Interviewer: The target is crystal protein ET79 from Azospirillum ramasamyi: MLMSFIFCFKLKSLIAQRRNEMASRSTLIKFQNETSVTLTLNYVTLQHGIWTDNMYPPQTIPPGGNASFQAESNGFMTGDQGTVQYLAGSEGIVELDFDNPFSGGNSYGGSAPKNYHLNWSGGGGNNATVVFTLTPASA

The starting nanobody, numbered sequentially along its chain, is: QVQLQESGGGLVQAGGSLRLSCVASGRTPGVYGDVWFRQAPGKERKFVAAIQGLRTEYAESVKGRFTISRDNAKNTVHLQMNSLKPEDTAVYYCHSRDAYTGKEYWGKGTQVTVSS

This is the structural model for those sequences.
């Protein structure tokens, strides 16, 4: 009984240490909703990697609000790559695309409905932070 | 414990309609990709239709005849099957994948039999 508890504790510690050493890529996405509409999560996919625990894309982002979510590598010689879509009220889809590959430079993309602009900045490095900002399209 | 339960199967004449439902219980709120598969006797399980958010996809053999939909308030996915053909005879399975964690769930299936 005592040996079982000690073994389980050591095993948990070793697993946690190895997981930290294997996460060689991460993309922290900060999404700023500078519009008057609620953004509602429509679609989420990761072509590579996993979402960092407790750092998932939220179901909604209120007007004037923001969100942070993070993808990370989950294996040897892998990166993180994915797509997140939000509905901008009833006006269409906002798409965020990211790719933090094992080798090569990071890339980002996206689109927004005609009444909005989507811009992004940052996002360099293996443990990247990128800021996407959705704004109203004004003349 | 997440459980998926299909209903609405049965025997129907060719040209008829059925509406399948898949109710999820014990499933936390989140973003799920839900899929209908079907398996005819002695055949491999085949994709029928999928839904996540507003995105839908259909097997070519069912386009224009089947419609997948989701009622988030009831945690239920539907498959409206119209213009049914004998080749639609199969056990229909509901499948759900958590878009955040990748965890997958399967229902037990419901029999659909289309008589000519």
């Amino acid at each position: 009984m005592l040996m079982s508890f000690i073994f389980c504790f050591k095993l948990k510690s070793l697993i946690a240490q190895r997981r930290n050493e294997m996460a060689s890529r991460s993309t922290l996405i900060k999404f700023q909703n500078e519009t008057s509409v609620t953004l509602t999560l429509n679609y989420v996919t990761l072509q590579h990697g996993i979402w960092t625990d407790n750092m998932y894309p939220p179901q909604t982002i209120p007007p004037g609000g923001n969100a942070s979510f993070q993808a990370e590598s989950n294996g040897f010689m892998t990166g993180d790559q994915g797509t997140v879509q939000y509905l901008a009220g009833s006006e269409g889809i906002v798409e965020l695309d990211f790719d933090n590959p094992f080798s090569g430079g990071n890339s980002y993309g996206g689109s927004a409905p005609k009444n909005y602009h989507l811009n992004w900045s940052g996002g360099g490095g293996n443990n990247a932070t990128v800021v996407f900002t959705l704004t109203p399209a004004s003349a | 414990q997440v459980q998926l339960q299909e209903s609405g199967g049965g025997l129907v004449q060719a040209g008829g309609s059925l509406r399948l439902s898949c109710v999820a219980s014990g499933r936390t709120p989140g973003v799920y990709g839900d899929v209908w598969f079907r398996q005819a006797p002695g055949k491999e399980r085949k994709f029928v239709a999928a839904i996540q958010g507003l995105r839908t996809e259909y097997a070519e053999s069912v386009k224009g005849r089947f419609t997948i939909s989701r009622d988030n308030a009831k945690n239920t996915v539907h498959l409206q099957m119209n213009s049914l053909k004998p080749e639609d005879t199969a056990v229909y399975y509901c499948h759900s994948r958590d878009a955040y964690t990748g965890k997958e769930y399967w229902g037990k299936g419901t029999q659909v039999t289309v008589s000519s």

Designer: All structures and binding effects here are computed, not measured, and may be mistaken.

Interviewer: What does R55Y do in the binder's CDR2?

Designer: It is predicted to impair binding. R55 rests against the target's Y43, whereas the tyrosine variant has no reliable pose, so the cause is unclear. We keep arginine.

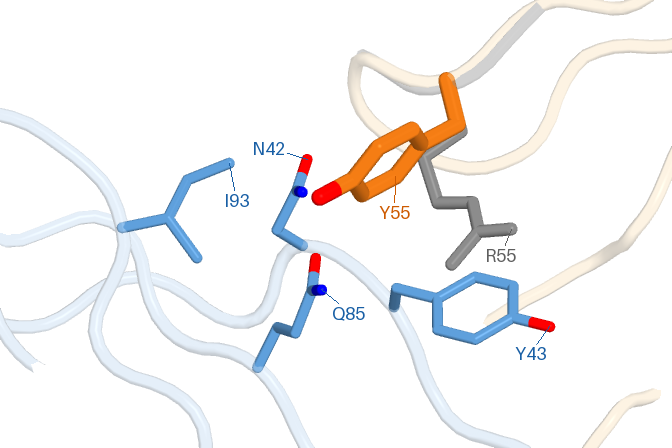
R55Y laid onto the earlier pose near target N42, Y43, Q85 and I93, with the old side chain gray, the new one orange and target residues blue. Here and below, any dashes link polar atoms that lie close in one sampled model; the description keeps to bonds found in a majority of the models.

Interviewer: And G33T, in CDR1?

Designer: The modelled interaction is essentially unchanged. Neither glycine nor threonine makes steady contact with the target here, which probably explains the indifference. G33 stays.

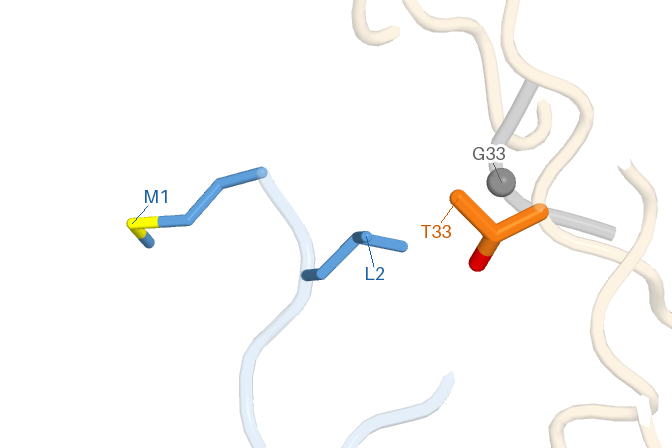
G33T, with target M1 and L2.

Interviewer: How does A99L fare in CDR3?

Designer: It brings a large predicted loss. A99 only grazes the target's V44 and W51, and with leucine no dependable pose emerges. There may be too little room for a bigger side chain, so alanine remains.

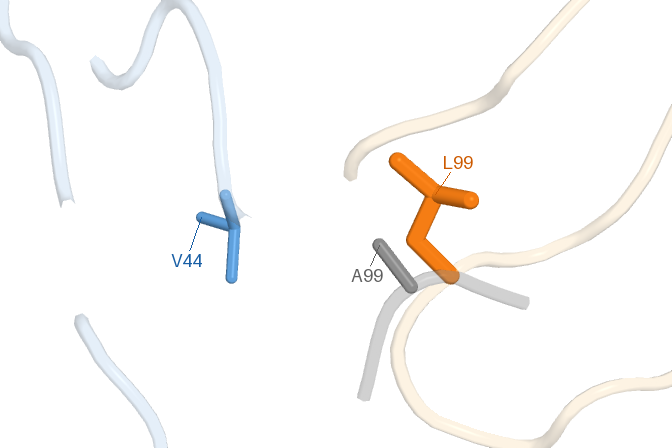
A99L, with target V44.

Interviewer: What about L54Y, in CDR2?

Designer: It is computed to be about neutral. L54 lies against the target's N42 and L87, and its backbone hydrogen-bonds to N42. Tyrosine keeps that bond and the L87 contact but gives up the packing on N42. The ring finds no new partner, and the mutation is set aside.

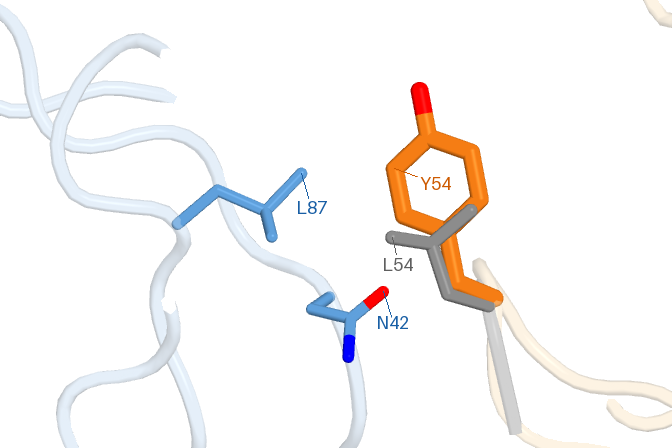
L54Y, with the old binder laid onto the new pose beside target N42 and L87.

Interviewer: What happens next door with G53M?

Designer: The modelled interaction gets stronger. Glycine, lacking a side chain, only brushes the target's N42, while methionine reaches L41, N42 and Q59. Its flexible, nonpolar chain seems to fill unused space.

The binder adjusts around it: V31 picks up the target's Q59 and Q52 settles against V44, while L54 loses its backbone bond to N42 and Y100 leaves L41. G53M enters the working design.

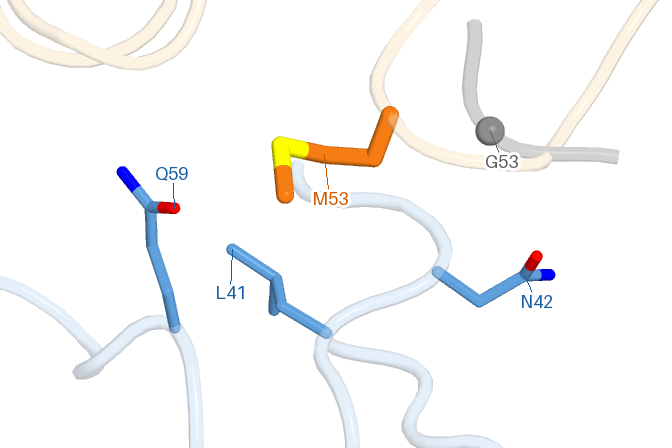
G53M, with target L41, N42 and Q59.

Interviewer: And L54Y with M53 in place?

Designer: Now it gives a large predicted gain. Leucine in this background touches only the target's L87, whereas tyrosine spans L87 and T40. The backbone of the binder's R55 also forms a hydrogen bond to N42.

M53 may position the loop so that the ring can reach T40. A mutation that makes no difference in one setting can matter once its neighbor changes. We carry Y54 forward.

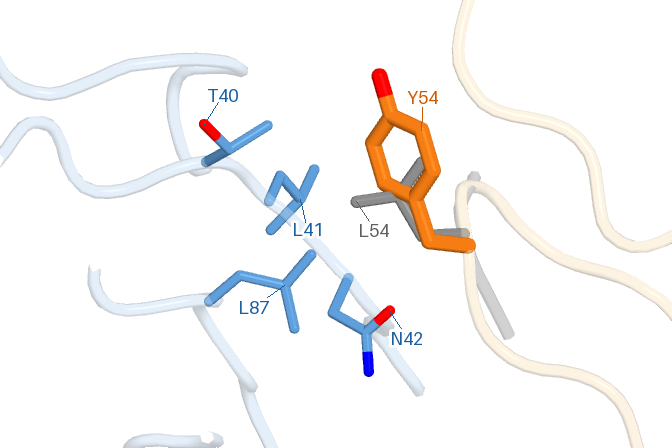
L54Y, with target T40, L41, N42 and L87.

Interviewer: What does R55W do to that design?

Designer: It is predicted to improve binding. Tryptophan preserves arginine's backbone bond to the target's N42 and its contact with Y43, and also packs against N42. The broad indole ring plausibly covers these adjacent residues better than a slender, charged chain. W55 joins the working design.

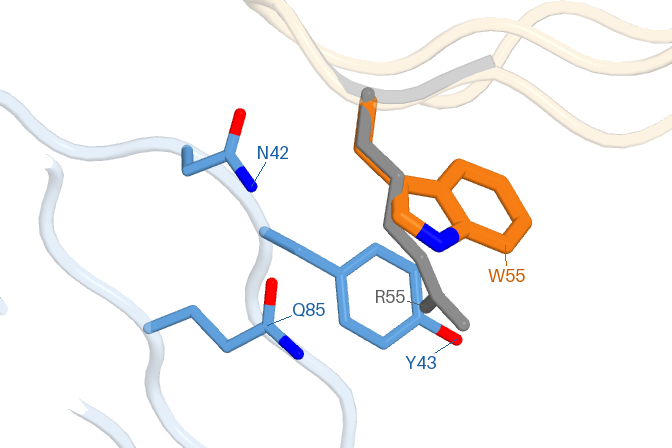
R55W, with target N42, Y43 and Q85.

Interviewer: How about Q52M, also in CDR2?

Designer: That is computed to be strongly unfavorable. Q52 leans on the target's Y43 and hydrogen-bonds to the backbone of V44, while the methionine variant cannot be placed with confidence. Methionine is similar in size but has no amide, suggesting that the polar bond matters. Q52 stays.

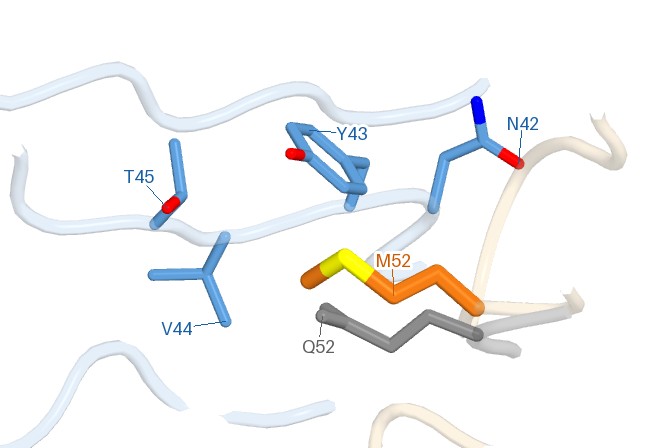
Q52M laid onto the earlier pose, with target N42, Y43, V44 and T45.

Interviewer: What comes of V31Y, in CDR1?

Designer: The modelled interaction gets much weaker. Valine sits against the target's L41 and Q59. Tyrosine keeps those contacts, adds V44 and hydrogen-bonds to the backbone of L41 and N42. The binder's A99 also gains V44, and Y100 regains L41.

However, M53 loses L41 and Y54 loses T40. The bulky ring may disturb CDR2's fit at a cost the new contacts cannot repay. We retain valine.

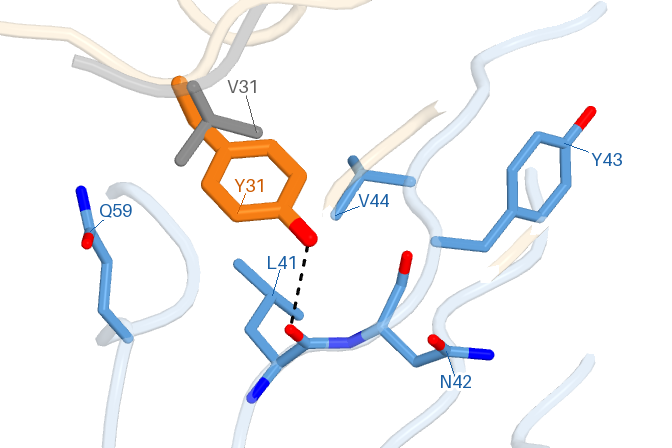
V31Y, with target L41, N42, Y43, V44 and Q59.

Interviewer: And the candidate with Y54T?

Designer: The predicted loss is large. Threonine hydrogen-bonds to the target's N42, but tyrosine's packing on T40 and L87 disappears and the pose shifts. A short polar side chain apparently cannot replace the ring's coverage, so Y54 remains.

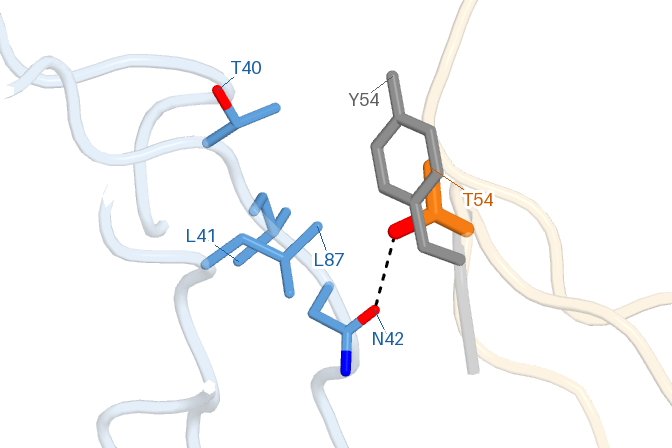
Y54T, with target T40, L41, N42 and L87.

Interviewer: What is the effect of Q52N?

Designer: It is predicted to impair binding severely. Glutamine's contacts with the target's Y43 and V44 backbone give way to an uncertain pose. Asparagine keeps the amide but is a carbon shorter. Together with Q52M, this suggests the position needs both the polar group and the reach. We keep glutamine.

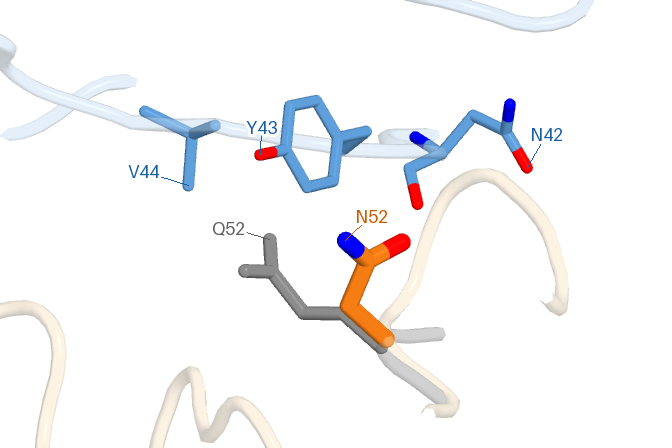
Q52N laid onto the earlier pose, with target N42, Y43 and V44.

Interviewer: What if M53G restores the original residue?

Designer: The reversal is computed to be highly unfavorable. M53 nestles against the target's L41 and N42, and without it there is no trustworthy pose, even with Y54 and W55 present. That fits the idea that methionine supports its neighbors' placement. It stays.

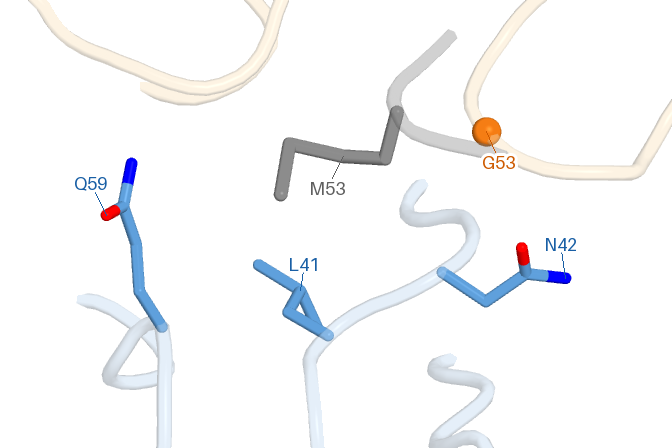
M53G, with target L41, N42 and Q59.

Interviewer: How does W55M compare?

Designer: The modelled interaction gets weaker. Methionine holds the backbone bond to the target's N42 and the contact with Y43, but lacks tryptophan's packing on N42. Like arginine, it may be too narrow to cover both. W55 is retained.

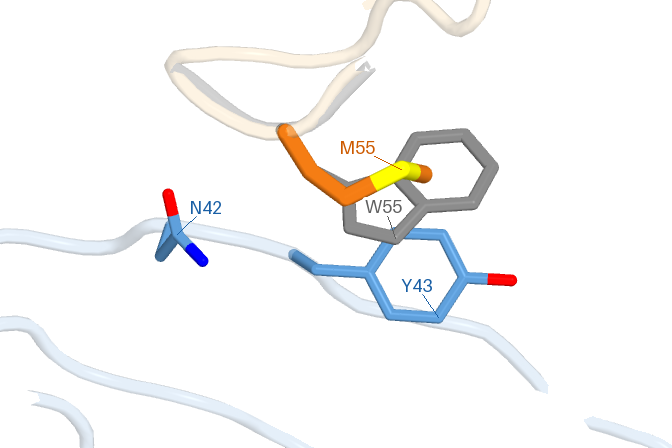
W55M, with the old binder laid onto the new pose beside target N42 and Y43.

Interviewer: What does Y54V give?

Designer: A large predicted loss. Valine touches the target's L87 and N42 but misses T40, which tyrosine reaches. The binder's Q52 gains packing on V44, evidently without compensating. Being nonpolar seems insufficient when the side chain is this short, and tyrosine stays.

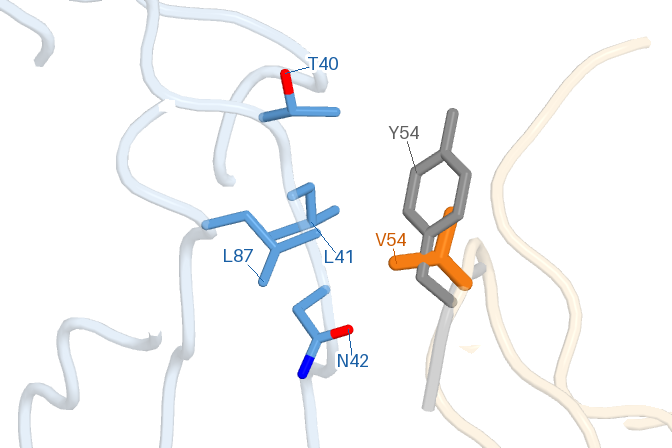
Y54V, with target T40, L41, N42 and L87.

Interviewer: And Y54D?

Designer: It is predicted to impair binding greatly. In place of tyrosine's fit against the target's T40 and L87, there is no convincing pose. Aspartate is short and charged, probably a poor partner for the nonpolar L87. The working design keeps Y54.

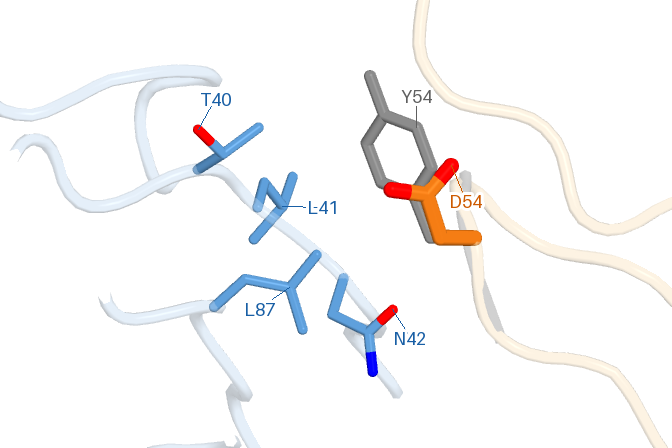
Y54D laid onto the earlier pose, with target T40, L41, N42 and L87.

Interviewer: Which design comes out best overall?

Designer: The one carrying G53M/L54Y/R55W, with a confidently modelled interface and a large predicted gain over the start: QVQLQESGGGLVQAGGSLRLSCVASGRTPGVYGDVWFRQAPGKERKFVAAIQMYWTEYAESVKGRFTISRDNAKNTVHLQMNSLKPEDTAVYYCHSRDAYTGKEYWGKGTQVTVSS

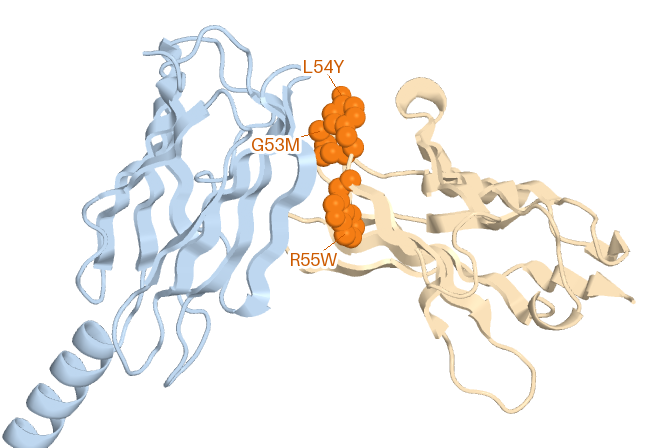
The final complex, with the target pale blue, the binder pale orange and the side chains that differ from the start as orange spheres.

Interviewer: So what does this target want from a binder?

Designer: The predictions favor a CDR2 fitted closely along the target's strand from T40 to V44 and reaching L87. Binder position 52 favors glutamine, which packs on Y43 and bonds to the V44 backbone. At 53, methionine's flexible bulk covers L41 and N42. With that in place, tyrosine at 54 bridges T40 and L87.

At 55, tryptophan covers N42 and Y43 while its backbone bonds to N42. Not every aromatic ring necessarily serves, since tyrosine there is computed to be unfavorable in the starting design.

Outside CDR2, the binder's compact V31 meets the target's L41 and Q59. Y100 lies against Y56 and P57 and bonds to the P57 backbone, though no candidate tests its importance.

The predictions argue against bulky replacements at binder positions 31 and 99, shortening glutamine or removing its amide at 52, glycine at 53, and short side chains at 54, whether polar, nonpolar or charged. They favor added bulk where it reaches uncovered target surface without dislodging neighboring contacts.